Interviewer: How does a nanobody grip a surface where greasy leucines sit among charged side chains that would rather stay in water? That is the problem posed by this bacterial mannose-6-phosphate isomerase type II C-terminal domain-containing protein.

The target sequence is: MKNKNKTILRPWGKYVILEKKRDYWIKKLFVRQEEKLSLQSHKNRFEIWIVLSGRIEVIKGNSHLLLKKGEFLKINKKEKHRITGLKDSWILETAFGQMRENDIIRFKDTYGRIKSR

The starting nanobody, 124 residues long, is: DVQLVESGGGLVQPGGSLRLSCAASGFSVSSRRMSWFRQAPGKEREFIGAIKAGDGTTYYAVSEKGRFTISRDNSKNTLYLQMNSLRPEDTAVYYCAAAKPGAPDFVPEDYAYWGQGTLVTVSS

Designer: In general, a binder has to cover nonpolar surface without burying any charge that lacks a partner. All the structures and binding outcomes here are computed predictions, not measurements. Residues are numbered sequentially along each chain, not by an antibody convention.

Interviewer: How would you describe the impact of P101W+D105E on binding?

Designer: Negative, by the prediction. Both changes lie in the binder's CDR3 loop, where a rigid proline becomes a bulky tryptophan and an acid lengthens by one carbon. Neither this design nor the start has a reliable placement on the target, so contacts cannot explain the difference. The start remains the working design.

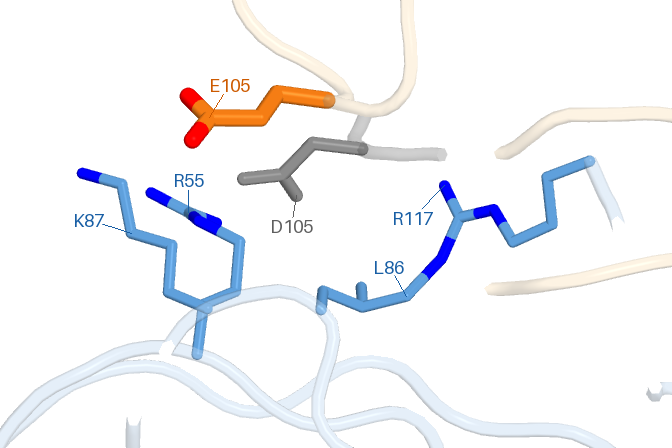
D105E is shown with target Arg55, Leu86 and Lys87, with the old side chain gray, the new one orange and target residues blue. Here and below, any dashes link polar atoms that lie close in one sampled model; the text goes by what most predictions agree on, which may be fewer bonds.

Interviewer: Is binding diminished in the D105S+F106W design?

Designer: Yes, it is predicted to be. CDR3 loses a negative charge, and the ring beside it grows. The binder's position is still uncertain, so I cannot tie either change to a contact.

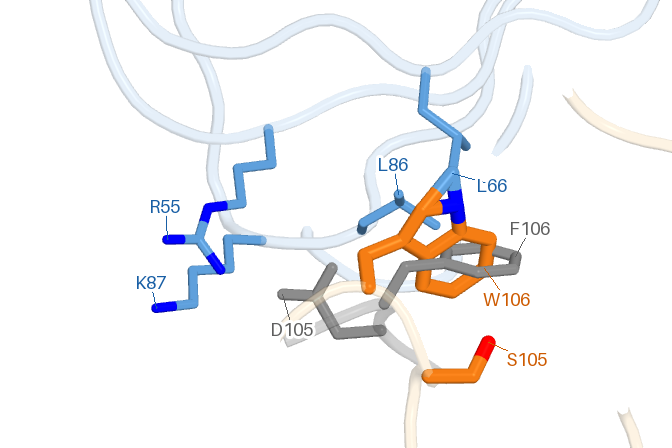
D105S+F106W appears with target Arg55, Leu66, Leu86 and Lys87.

Interviewer: Would A103W+P104Q hurt the binder's grip?

Designer: Yes, it is expected to weaken binding. It adds a large ring to CDR3 and swaps a proline for a flexible, polar glutamine. That could reshape the loop, but there is no dependable complex to check the idea against.

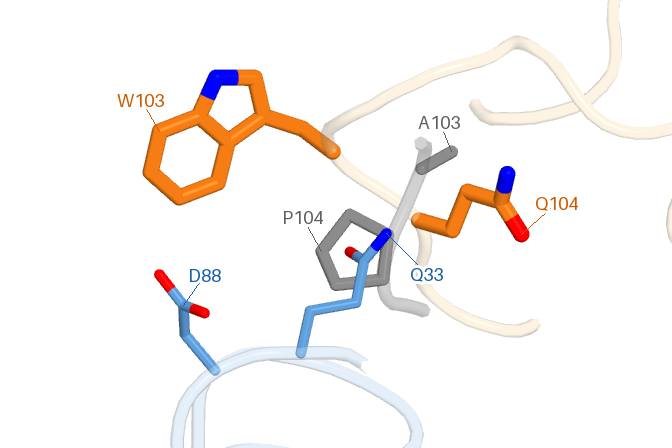
A103W+P104Q is drawn with target Gln33 and Asp88, the old binder overlaid on the new pose.

Interviewer: Does R33H+F106Y hold on more tightly?

Designer: Seemingly not; its predicted grip loosens. A positive arginine in CDR1 becomes a shorter, mostly neutral histidine, and the CDR3 phenylalanine gains a hydroxyl. With the interface unresolved, either could be responsible.

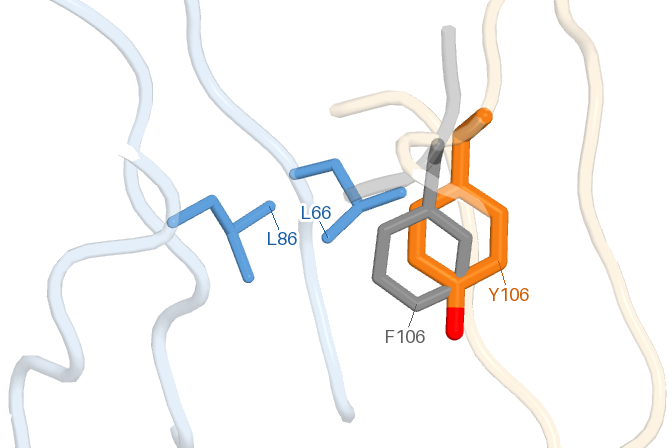
F106Y is shown with target Leu66 and Leu86.

Interviewer: What is the impact of A53L+Y59F?

Designer: Most likely negative, as modelled. Both changes make CDR2 greasier, one by enlarging an alanine and the other by removing a tyrosine's hydroxyl. Nonpolar surface generally helps when it meets a matching patch, and no convincing fit emerges here.

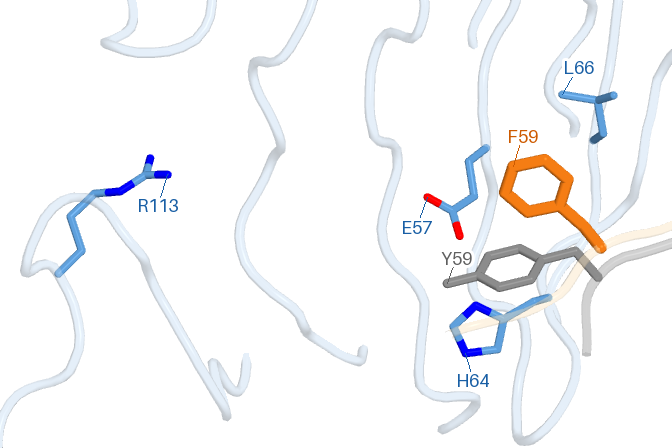
Y59F appears with target Glu57, His64 and Leu66.

Interviewer: Is binding diminished with K52L+K100P+P104Y?

Designer: Yes, computed binding falls. The binder loses a lysine from each of CDR2 and CDR3, and CDR3 gains a proline at one position while trading another for tyrosine. Charge and backbone freedom shift together, with no trustworthy contacts to tell their effects apart.

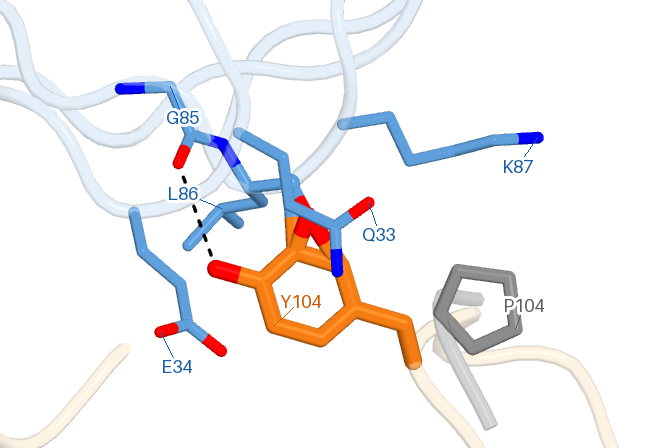
P104Y is drawn with target Gln33, Glu34 and Leu86, the old binder overlaid on the new pose.

Interviewer: Would A53Y+P104L hurt the grip?

Designer: Yes, the prediction is weaker binding. CDR2 gains an aromatic ring and CDR3 a leucine, but the binder still has no clear seat on the target, which leaves the cause open.

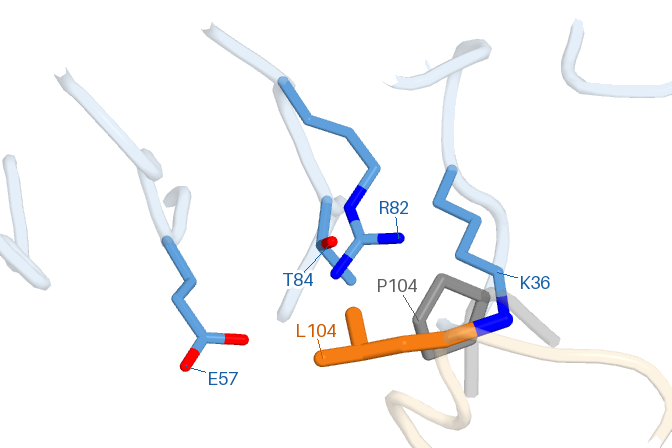
P104L is shown with target Lys36, Glu57 and Arg82, the old binder overlaid on the new pose.

Interviewer: Does K52L+A103T+P104K hold on more tightly?

Designer: Seemingly not; the modelled hold is looser. In effect, a positive charge moves from CDR2 to CDR3, next to a new threonine. The placement is again too uncertain to interpret. None of these designs displaces the start.

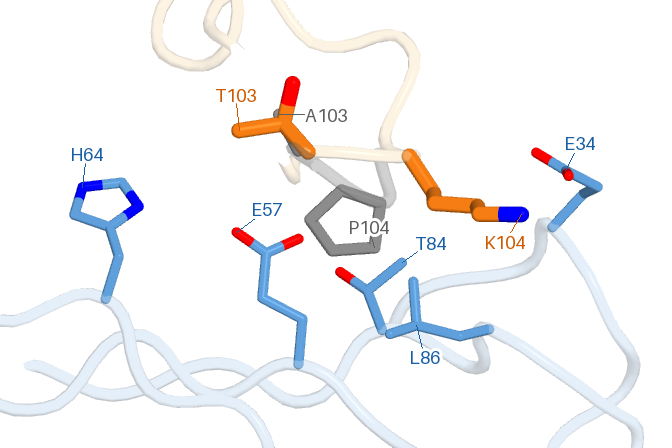
A103T+P104K appears with target Glu34, Glu57 and Leu86, the old binder overlaid on the new pose.

Interviewer: How would you describe the impact of T58P+P104K?

Designer: Strongly positive, by the prediction, and this becomes the working design. There is now a credible complex. In CDR3, binder Lys104 lies against Glu34 in a target loop and forms a salt bridge with it. In CDR2, binder Pro58 only grazes target His64.

Lysine suits an acid like this, since its long chain can rest along the glutamate while its tip pairs with the charge. Yet the previous design also contains P104K and fares worse, so any benefit apparently depends on the accompanying changes. Proline might influence the shape of CDR2, or K52L+A103T might have masked a gain. Neither change can take sole credit.

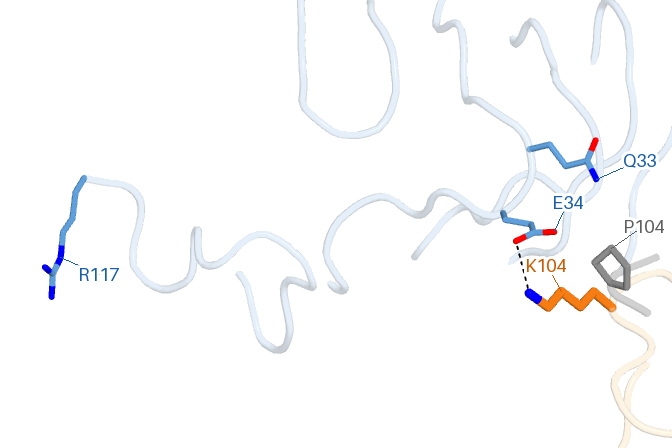
P104K is shown with target Gln33, Glu34 and Arg117.

Interviewer: Is binding diminished in Y59N+K104D+D105W?

Designer: Yes, predicted binding drops sharply. In the working design, binder Tyr59 in CDR2 rests against target Glu57, His64 and Leu66, while binder Lys104 and Asp105 pair with target Glu34 and Arg55, respectively. Asparagine lacks the broad ring, aspartate at 104 would face another acid, and tryptophan cannot form a salt bridge. Any of these could explain why the binder no longer has a definite placement. The changes are dropped.

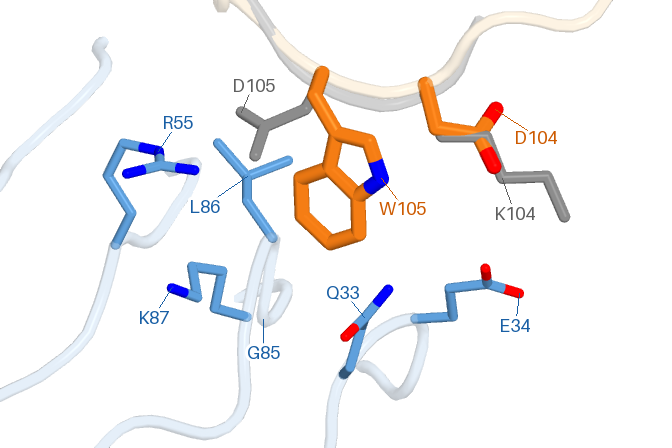
K104D+D105W is overlaid on the earlier design's pose, with target Glu34, Arg55 and Leu86.

Interviewer: Would S28T+K52L hurt the grip?

Designer: Yes, it is expected to weaken it. Neither position, in CDR1 and CDR2 respectively, keeps consistent contact with the target before or after. Binder Tyr59 even gains a hydrogen bond to target Glu57, so the contacts do not explain the decline. The working design stays as it is.

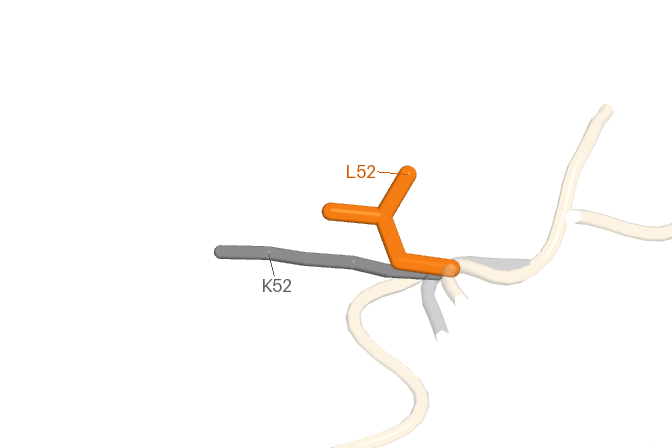
K52L is shown with no target residue near enough to draw.

Interviewer: Does R32Y+G54D+P58K hold on more tightly?

Designer: Seemingly yes; predicted binding improves, and all three changes enter the working design. Binder positions 32 in CDR1 and 54 in CDR2 make no lasting contact in either version. Lys58 brushes target His64 as lightly as the proline does, and binder Lys65 stops packing against target Leu65. Nothing there accounts for the gain. An indirect effect on loop shape or charge is possible, and the complex evidently does not require proline at 58.

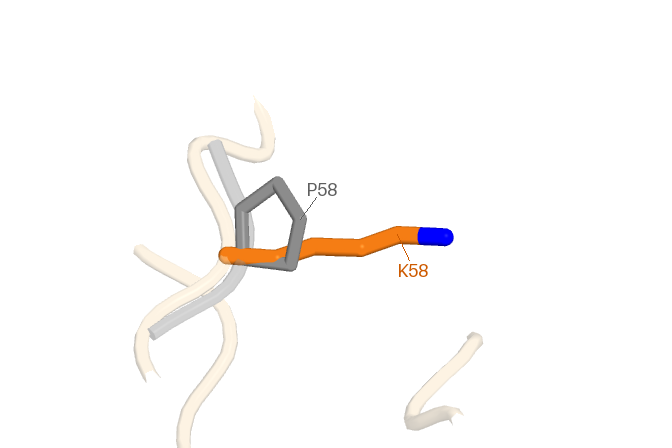
P58K is shown with no target residue near enough to draw.

Interviewer: What impact does Y59G+D105R have?

Designer: A strongly negative one, as computed. Glycine removes the entire side chain that covers target Glu57, His64 and Leu66. Arginine puts a positive charge where binder Asp105 pairs with target Arg55. No reliable complex remains, so lost packing and repulsion are plausible causes but only inferences. Neither change is kept.

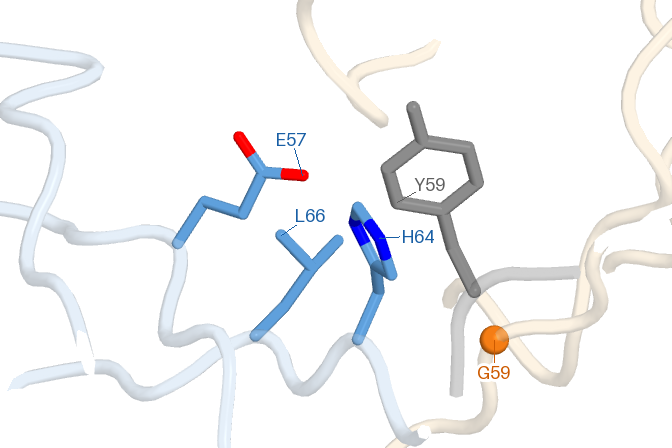
Y59G appears with target Glu57, His64 and Leu66.

Interviewer: Is binding diminished with K104H+D105K?

Designer: Yes, greatly, in the prediction, and the placement becomes uncertain. These changes affect only the two salt-bridging residues of CDR3. Histidine is shorter than lysine and usually uncharged, making it a poorer partner for target Glu34, while lysine at 105 would probably repel target Arg55. That suggests the charge pair matters, without showing which half matters more. The working design retains both.

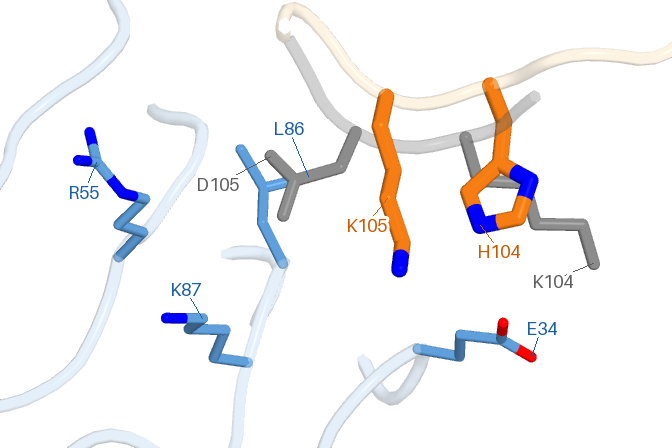
K104H+D105K is drawn with target Glu34, Arg55, Leu86 and Lys87.

Interviewer: Would K104R+D105F+F106I hurt the grip?

Designer: Yes, it is predicted to weaken it severely, so the working design stands. Arginine preserves the positive charge at 104, but phenylalanine at 105 gives up the salt bridge to target Arg55. Binder Phe106 nestles against target Leu66 and Leu86, and the shorter, branched isoleucine may not reach both. Since this design settles into no clear position, I cannot apportion the loss.

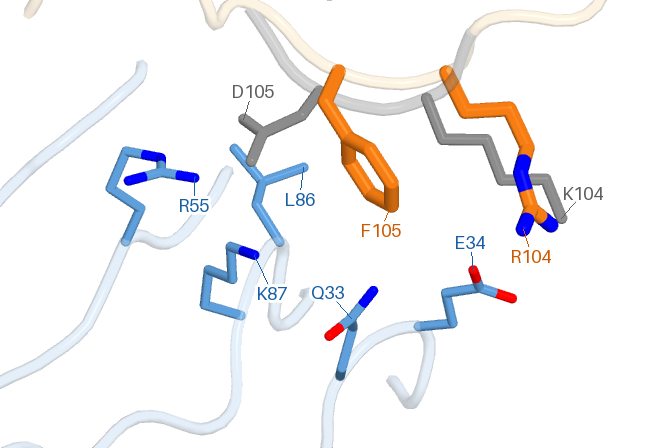
K104R+D105F is overlaid on the earlier design's pose, with target Glu34, Arg55 and Leu86.

Interviewer: Which design comes out best overall?

Designer: The one that differs from the start by R32Y+G54D+T58K+P104K. Its predicted binding is far better than the start's, though confidence in its interface is only moderate.

Its sequence is: DVQLVESGGGLVQPGGSLRLSCAASGFSVSSYRMSWFRQAPGKEREFIGAIKADDGTKYYAVSEKGRFTISRDNSKNTLYLQMNSLRPEDTAVYYCAAAKPGAKDFVPEDYAYWGQGTLVTVSS

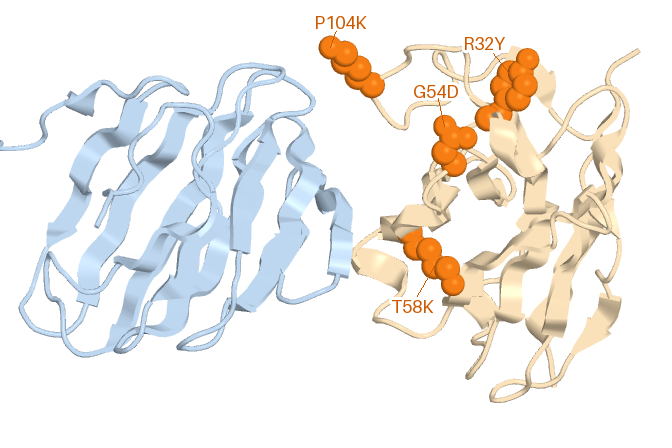
The whole final complex is shown with the target pale blue, the binder pale orange and the side chains that differ from the start as orange spheres.

Interviewer: So what does this target want from a binder?

Designer: The predictions favor backbone pairing, nonpolar packing and matched charges. In the binder's framework, Tyr60 makes backbone-to-backbone hydrogen bonds with His64 and Leu66 on a target strand, and Val62 makes one with that same Leu66. Such bonds depend chiefly on how the chains align. Around them, binder Phe47 meets target Leu66, binder Thr57 meets target His64, and binder Val62 lies against target Leu67 and Glu71. Alternatives at these binder positions are untested.

For packing, they favor tyrosine at binder position 59, across target Glu57, His64 and Leu66, and phenylalanine at 106, against target Leu66 and Leu86. For charge, they favor lysine at 104 facing target Glu34, and aspartate at 105 facing target Arg55, which binder Val107 also leans on.

They argue against stripping away those rings or reversing those charges. Every design that replaces binder Tyr59, Asp105 or Phe106 fares worse, even with a similar side chain, as does every design with K52L, though each carries other changes too. The safest reading is to keep the two rings over the target's leucines and to give its Glu34 and Arg55 each an opposite charge.